Target, a BrnT family toxin from bacteria: MNNKNKFEWDENKRQSNIDKHGIDFEDAIQIFEDRMRVEAPSSQKGEERYITFGVVNEVVLAVVYTNRNNVKRIISARVAHENERRIYYFQE

Starting binder, a nanobody numbered straight along its chain: QVQLVESGGGSVQAGGSLRLSCAASGTIEGIVIMGWFRQAPGKEREGVAALRRNDGRTYYADSVKGRFTVSLDNAKNTVYLQMNSLKPEDTALYYCAALTVELSPGDYGVDLKYWGQGTQVTVSA

Structure prediction before any mutation:
């Protein structure tokens, strides 16, 4: 277990994410243990980002991150919307 | 923006086979699911087969299981539908569809569906 070697975040952003969404990045990183997770990369100006849908503690989350030097930098984490849960469960 | 171009439709007798192709172009990196729908005259559009891009899981409507196979060539960004043992009830306009998730500065996780123009499949008795 080397979470600090695999993940990073801005601490102010972690706190604001808790205030806004009720989700701690420390818990959200469990999403990457979900073998069934769905990732969608995006080309945004200046920085390549990814959104991941996966289950943490029986709840489907949406986690946005970027890669920096083989470390995943967590940008935001929230409960997935219904359409995103449908993508995760592979329903039409 | 994603463009989908279908090909491979046509007329065939019952028991025959056809292979549909759908080439995707444009901003294809956000595509998470590709698949096929069909619409017969006087009926609602129905899902036929789909493939989830990241792990290759497939879905088939019960009416086509064992007869149709969906596959993806990632290098060509092309999804295929191999249709075997065709029946007259398979007659329909077949549409390719792609489901994307777009990441934009203010609106993460917006899913968008893109559709091809459709290709006609006609199966005569």

Every structure and every binding effect described here was computed by a model, and none should be taken as a laboratory result.

The first design combined A50L + R52M + L103H. Honestly, the A50L + R52M + L103H mutant looked like a step backward in the predictions. Ala50 and Arg52 sit in CDR2 and Leu103 in CDR3. The changes gave position 50 more bulk, took the charge from 52 and put a polar ring at 103. Neither the baseline, which was still the starting binder, nor the mutant could be placed reliably on the toxin, so no contact explains the loss. The baseline stayed as it was.

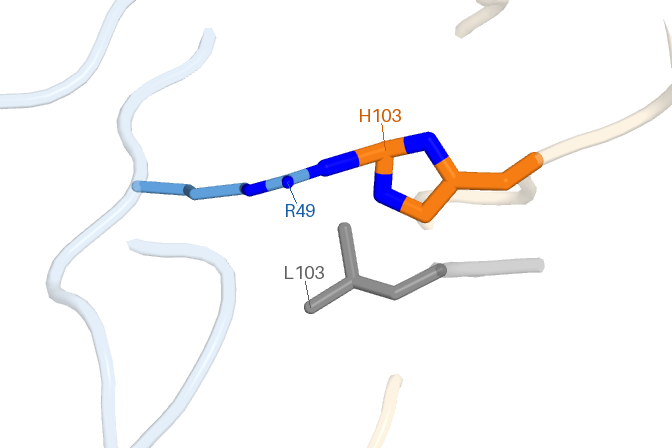
L103H in CDR3 near the toxin's Arg49, with the old side chain gray, the new one orange and the target blue. Only one of the repeated predictions is pictured each time, with dashes for its possible hydrogen bonds; the text follows the consensus of the predictions, so the two can differ.

The next design carried I33G + A50D + V101N, one mutation in each CDR. With I33G + A50D + V101N, the predicted hold of the binder on the target loosened. Two greasy side chains, Ile33 and Val101, were lost, and an acid replaced the small Ala50. That may have cost the binder useful nonpolar surface, but without a trustworthy pose this is only a guess. The baseline was kept.

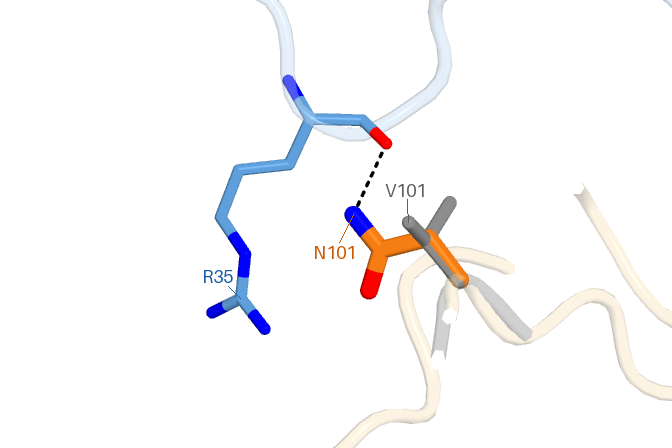
V101N in CDR3, drawn with the toxin's Arg35.

E29L + Y108Q + D111N came next, one mutation in CDR1 and two in CDR3. I'd call E29L + Y108Q + D111N neutral for binding the target, as predicted. Two acids and an aromatic ring had gone, yet the ranking hardly moved. The model still had no dependable placement for either version, so the contacts cannot say whether the changes were harmless or cancelled out. The baseline did not change.

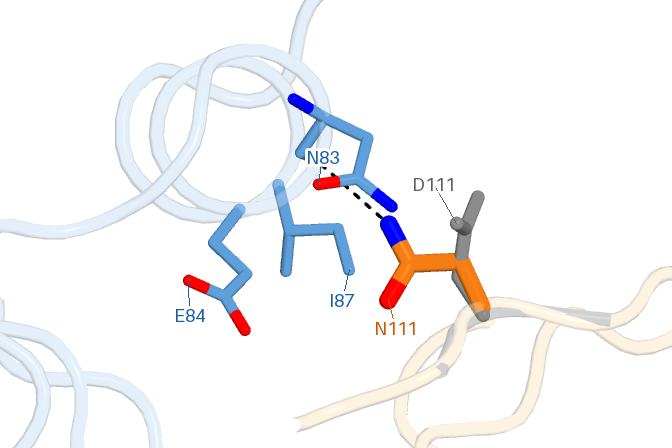
D111N in CDR3, with the toxin's Asn83, Glu84 and Ile87.

G30N was tested alone, giving a CDR1 glycine a polar side chain. Judged against the running best, the G30N variant's predicted hold on the target was neither firmer nor looser. With the binding pose unresolved, no contact could be credited or blamed, and Gly30 remained in the baseline.

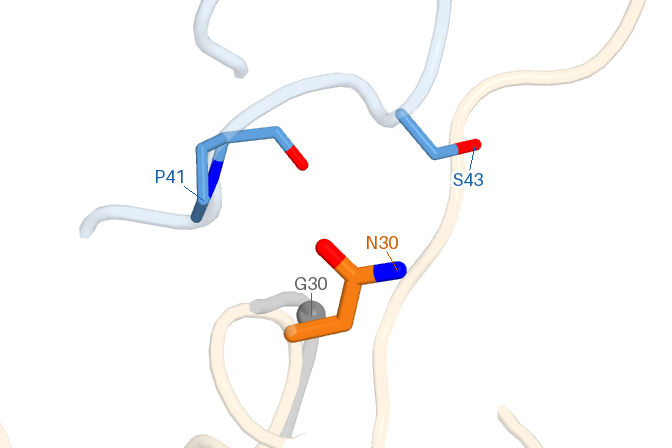
G30N in CDR1, with the toxin's Pro41 and Ser43.

Y108E swapped a CDR3 aromatic ring for a negative charge. The predicted interface for Y108E was likely equal to that of the running best. An acid can pay off only if it finds a basic or polar partner, and here the model gave no reliable view of what lay opposite. Tyr108 stayed.

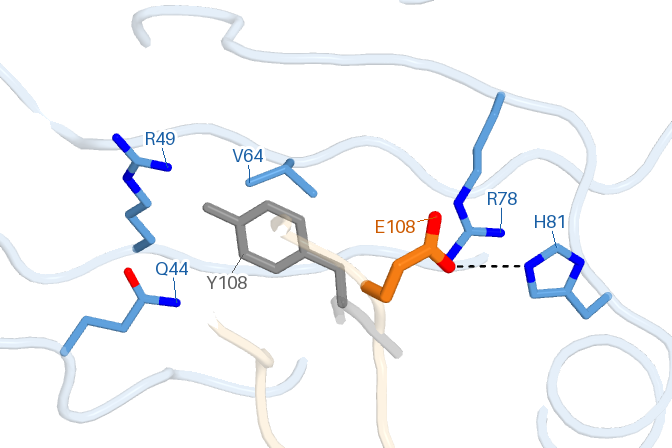
Y108E in CDR3, with the toxin's Gln44, Arg49, Val64, Arg78 and His81.

The following design joined E29T + N54Y + T58F + D111E, spread over all three CDRs. Honestly, the E29T + N54Y + T58F + D111E mutant looked like a step backward, as modelled. It added two aromatic rings in CDR2, removed an acid from CDR1 and lengthened the acid at 111. Four changes at once and no settled pose leave the cause open. None was carried forward.

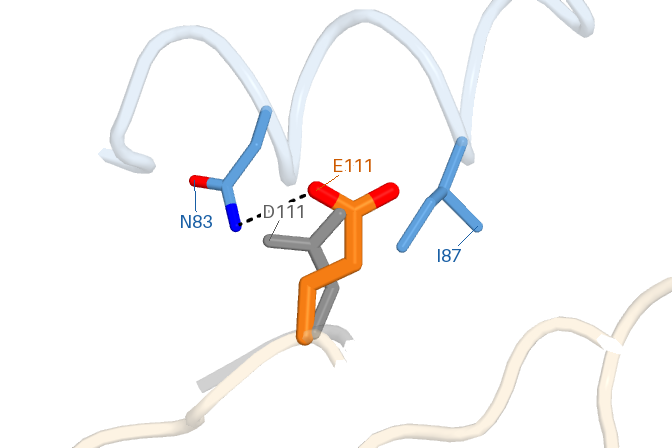
D111E in CDR3, with the toxin's Asn83 and Ile87.

G109A added a single methyl group in CDR3. With G109A, the predicted hold of the binder on the target was unchanged. Alanine is nearly as small as glycine and brings no polar group, which fits a quiet result, though the structure was too uncertain to confirm it. Gly109 stayed in the baseline.

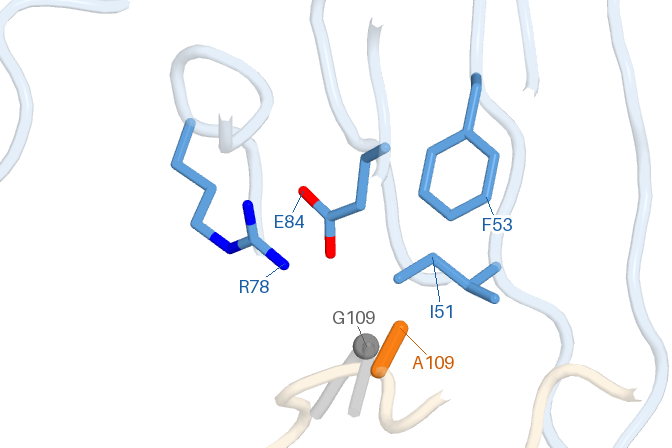
G109A in CDR3, with the toxin's Ile51, Phe53, Arg78 and Glu84.

R57V + G109N removed a positive charge from CDR2 and put a polar amide in CDR3. I'd call R57V + G109N a predicted loser for binding the target. Either mutation could be responsible, and with no dependable contacts before or after, the model does not say which. The baseline was again left alone.

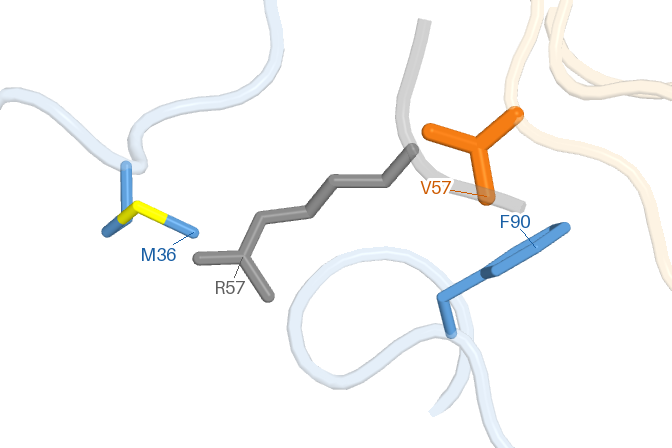
R57V in CDR2, with the toxin's Met36 and Phe90.

E29D shortened a CDR1 acid while keeping its charge. Judged against the running best, the E29D variant's predicted hold on the target was neither firmer nor looser. So conservative a swap might well do little, but no contact was available to test that idea. Glu29 remained.

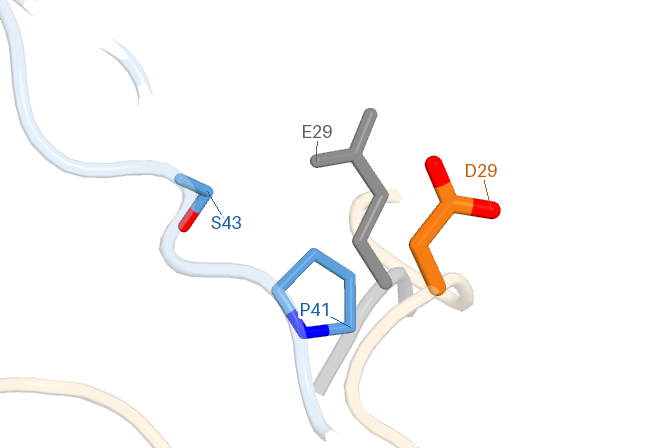
E29D in CDR1, with the toxin's Pro41 and Ser43.

G109S gave the same CDR3 glycine a small hydroxyl side chain. The predicted interface for G109S was likely better than that of the running best. The model could now place the binder with confidence, and Ser109 formed a hydrogen bond to the toxin's Glu84. A small polar group probably suits a spot beside an acid. G109S joined the baseline.

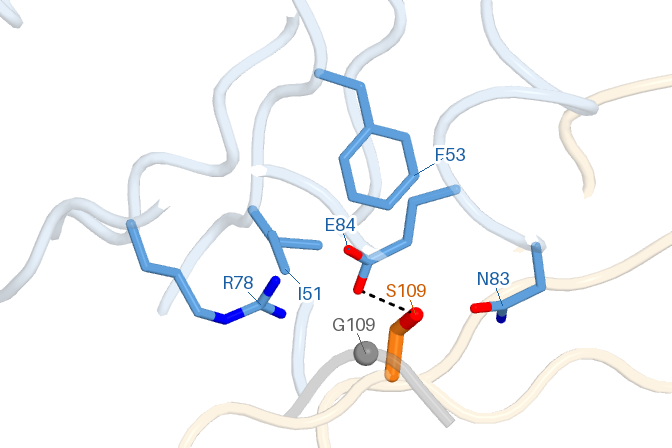
G109S in CDR3, with the toxin's Ile51, Phe53, Arg78, Asn83 and Glu84.

R52N + L99F + D107V was built on that new baseline. Honestly, the R52N + L99F + D107V mutant looked like a large step backward in the predictions. Before, CDR2's Arg52 lay against the toxin's Val38 and Phe90 and hydrogen-bonded to the backbone of Tyr88, while CDR3's Leu99 touched Ile87 and Asp107 made only slight contacts. Afterward the confident placement was gone. Losing the long arginine may have hurt, but the three mutations cannot be separated. The baseline kept Arg52, Leu99 and Asp107.

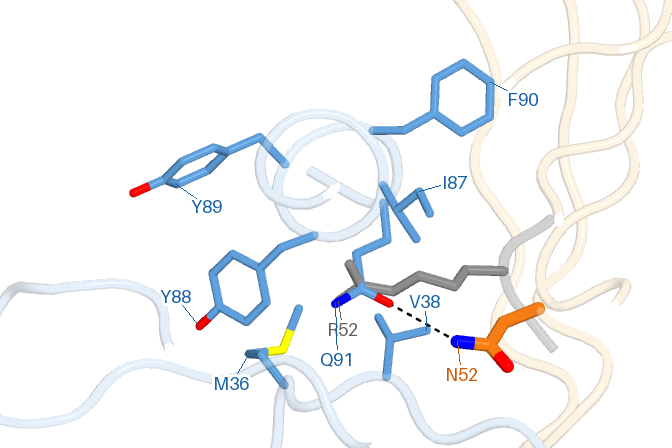
R52N in CDR2, with the toxin's Met36, Val38, Ile87, Tyr88, Tyr89, Phe90 and Gln91.

Y108E was then tried again, this time with Ser109 beside it. With Y108E, the predicted hold of the binder on the target tightened. Tyr108 had only grazed the toxin's Arg78 and His81; Glu108 formed a salt bridge with Arg78 and a hydrogen bond to His81. Opposite charges are the likely reason, even with the toxin's acidic Glu84 close by. The same mutation had been neutral on the starting binder, so its predicted value depended on context. Y108E was carried forward.

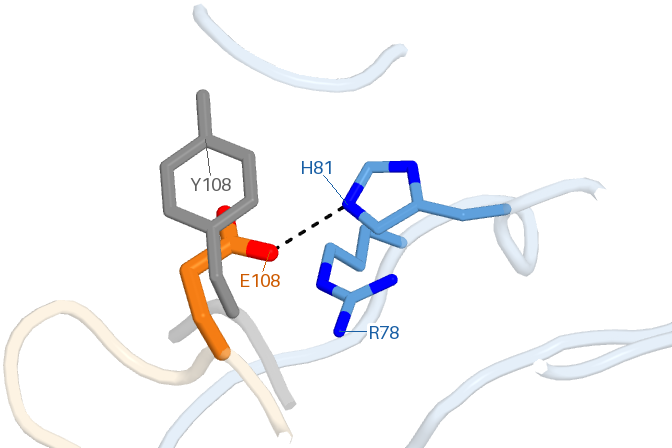
Y108E in CDR3, with the toxin's Arg78 and His81.

G30N + N54Q + S109A followed. I'd call G30N + N54Q + S109A a predicted loser for binding the target. The whole pose shifted. Asn30 still made only light contact, and Gln54 in CDR2 reached the toxin's Val38 and the backbone of Glu39 where Asn54 had bonded to the backbone of Arg37. Ala109 gave up the hydrogen bond to Glu84, touching Ile51 and bonding through its own backbone to Arg78 instead. Contacts were both won and lost, so they do not settle the cause. The baseline stood.

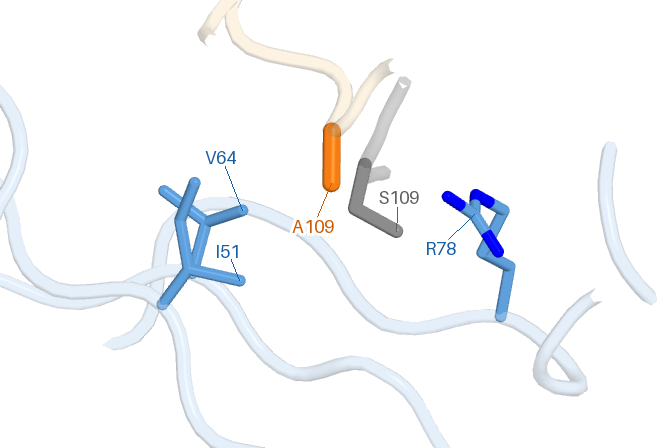
S109A in CDR3, with the toxin's Ile51, Val64 and Arg78, the old binder laid onto the new pose.

G30N + V32W + S109A kept two of those mutations but changed CDR1's Val32 instead of Asn54. Judged against the running best, the G30N + V32W + S109A variant's predicted hold on the target was firmer. Val32 had touched only Val38; Trp32 spread over the toxin's Val38, Glu39, Ala40, Ile51, Phe53 and Ile87. A broad aromatic ring plausibly suits this largely nonpolar patch, though the pose shifted again and the mutations came together. All three entered the baseline.

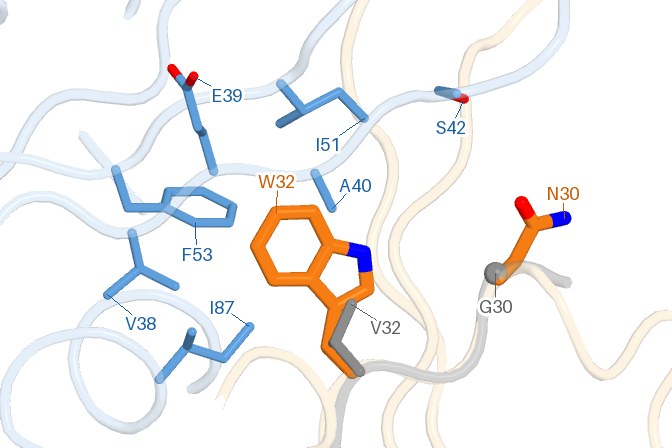
V32W and G30N in CDR1, with the toxin's Val38, Glu39, Ala40, Ser42, Ile51, Phe53 and Ile87.

D111I replaced a CDR3 acid with a greasy side chain. The predicted interface for D111I was likely far worse than that of the running best. Asp111 had hydrogen-bonded to the toxin's His81 and Asn83, despite sitting near the like-charged Glu84. Ile111 packed against Asn83, Glu84 and Ile87 but could not replace those bonds, which probably mattered more. Contacts from Leu99 and Val101 also disappeared. Asp111 was kept.

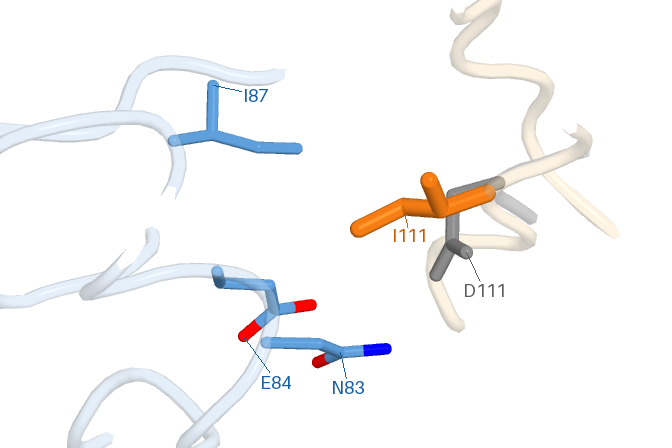
D111I in CDR3, with the toxin's Asn83, Glu84 and Ile87.

Y59N + A109Y + K113H changed one CDR2 and two CDR3 positions. Honestly, the Y59N + A109Y + K113H mutant looked like a large step backward, as modelled. Tyr59 had lain against the toxin's Phe90 and Glu92, Ala109 had touched Ile51 and bonded through its backbone to Arg78, and Lys113 had made slight contact with Asn83. No reliable pose survived. A bulky tyrosine may not fit where alanine did, but the loss of Tyr59 could matter as much. The baseline was unchanged.

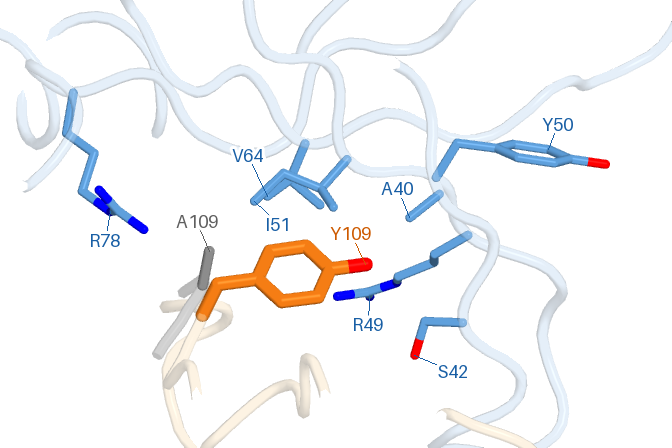
A109Y in CDR3, with the toxin's Ala40, Ser42, Arg49, Tyr50, Ile51, Val64 and Arg78.

N54Q + G106D paired a longer CDR2 amide with a new CDR3 acid. With N54Q + G106D, the predicted hold of the binder on the target tightened. Gln54 kept Asn54's contact with Val38 and added Ala40. Asp106, like Gly106, only brushed the toxin's Lys13, though its negative charge may favor that basic neighborhood. Neither mutation can claim the gain alone. Both were carried forward.

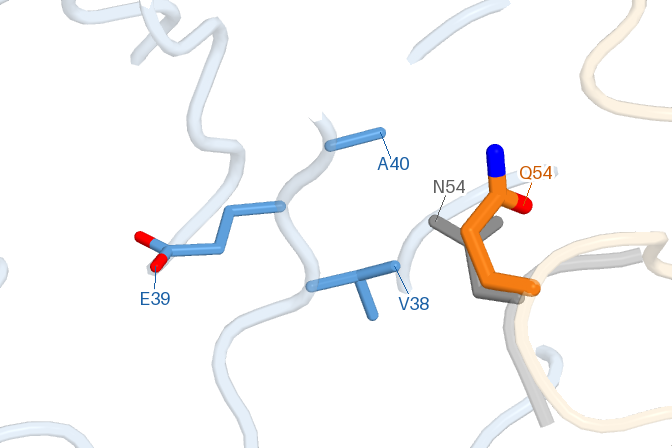
N54Q in CDR2, with the toxin's Val38, Glu39 and Ala40.

L103K + D106F + D107P altered three positions in CDR3. I'd call L103K + D106F + D107P a clear predicted loser for binding the target, far behind the baseline. Leu103 had packed against Ser42, Arg49, Ile51 and Val64, and Asp107 had held a salt bridge with Arg49. The confident pose vanished. Proline cannot supply that charge, and a lysine near Arg49 would be poorly matched, so either could have contributed. The baseline kept all three residues.

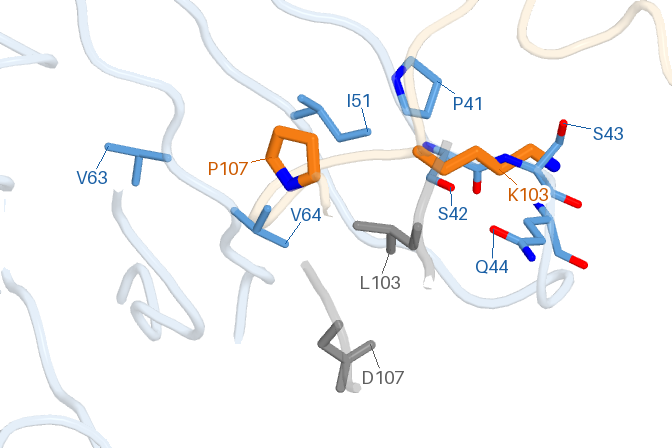
D107P and L103K in CDR3, with the toxin's Pro41, Ser42, Ser43, Gln44, Ile51, Val63 and Val64, the variant laid onto the earlier pose.

A50Y + P105W + D107E + K113T made one change in CDR2 and three in CDR3. Judged against the running best, the A50Y + P105W + D107E + K113T variant's predicted hold on the target was firmer. Ala50 had touched only Phe90; Tyr50 also reached Arg86 and hydrogen-bonded to the backbone of Gln91. Glu107 preserved Asp107's contacts, including the Arg49 salt bridge, and Thr113 gained a hydrogen bond to Asn83. Trp105 lost a backbone bond to Lys45 and found no steady partner. The larger, polar-tipped Tyr50 may have helped most, but nothing isolates it. All four joined the baseline.

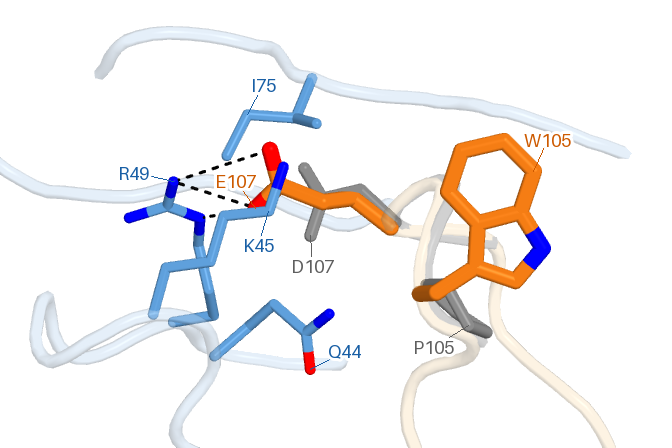
D107E and P105W in CDR3, with the toxin's Gln44, Lys45, Arg49 and Ile75.

That last design was the best overall, predicted to be far better than the starting binder: QVQLVESGGGSVQAGGSLRLSCAASGTIENIWIMGWFRQAPGKEREGVAYLRRQDGRTYYADSVKGRFTVSLDNAKNTVYLQMNSLKPEDTALYYCAALTVELSWDEEAVDLTYWGQGTQVTVSA

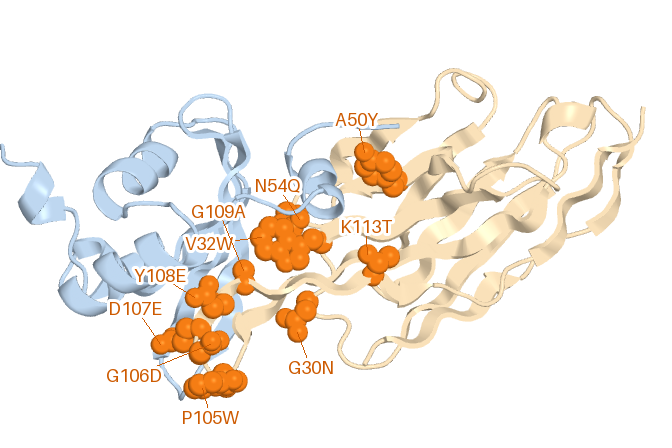
The whole final complex, with the toxin pale blue, the binder pale orange and the side chains that differ from the start shown as orange spheres.

In the predictions, this toxin favors a binder that joins a greasy, aromatic face to an acidic CDR3. Trp32 covers the nonpolar patch around Val38, Ile51, Phe53 and Ile87, helped by Ile33, Leu99, Val101 and Leu103. Tyr50 and Tyr59 cover Phe90 and its surroundings, while Arg52 packs on Val38 and Ile87 and bonds to the backbone of Ile87. Polar replacements at 33, 59, 101 or 103 appeared only in losing combinations, as did the loss of Arg52, so keeping these residues is sensible but not proven.

The toxin's basic residues call for acids opposite them. In the final model, Asp106 pairs with Lys20, Glu107 with Arg49 and Glu108 with Lys13, a different partner from the Arg78 it first met. Position 107 seems to accept either acid, whereas valine and proline there came with lost poses. Asp111 deserves the most care: swapping it alone for isoleucine was strongly unfavorable, and its bonds to His81 and Asn83 seem to outweigh its closeness to Glu84. Position 109 is best kept small, since serine helped and alanine was tolerated, while the bulky tyrosine appeared only in a failed combination. Position 30 looks undemanding, and Gln54 is unsettled, having appeared in both a losing and a winning design.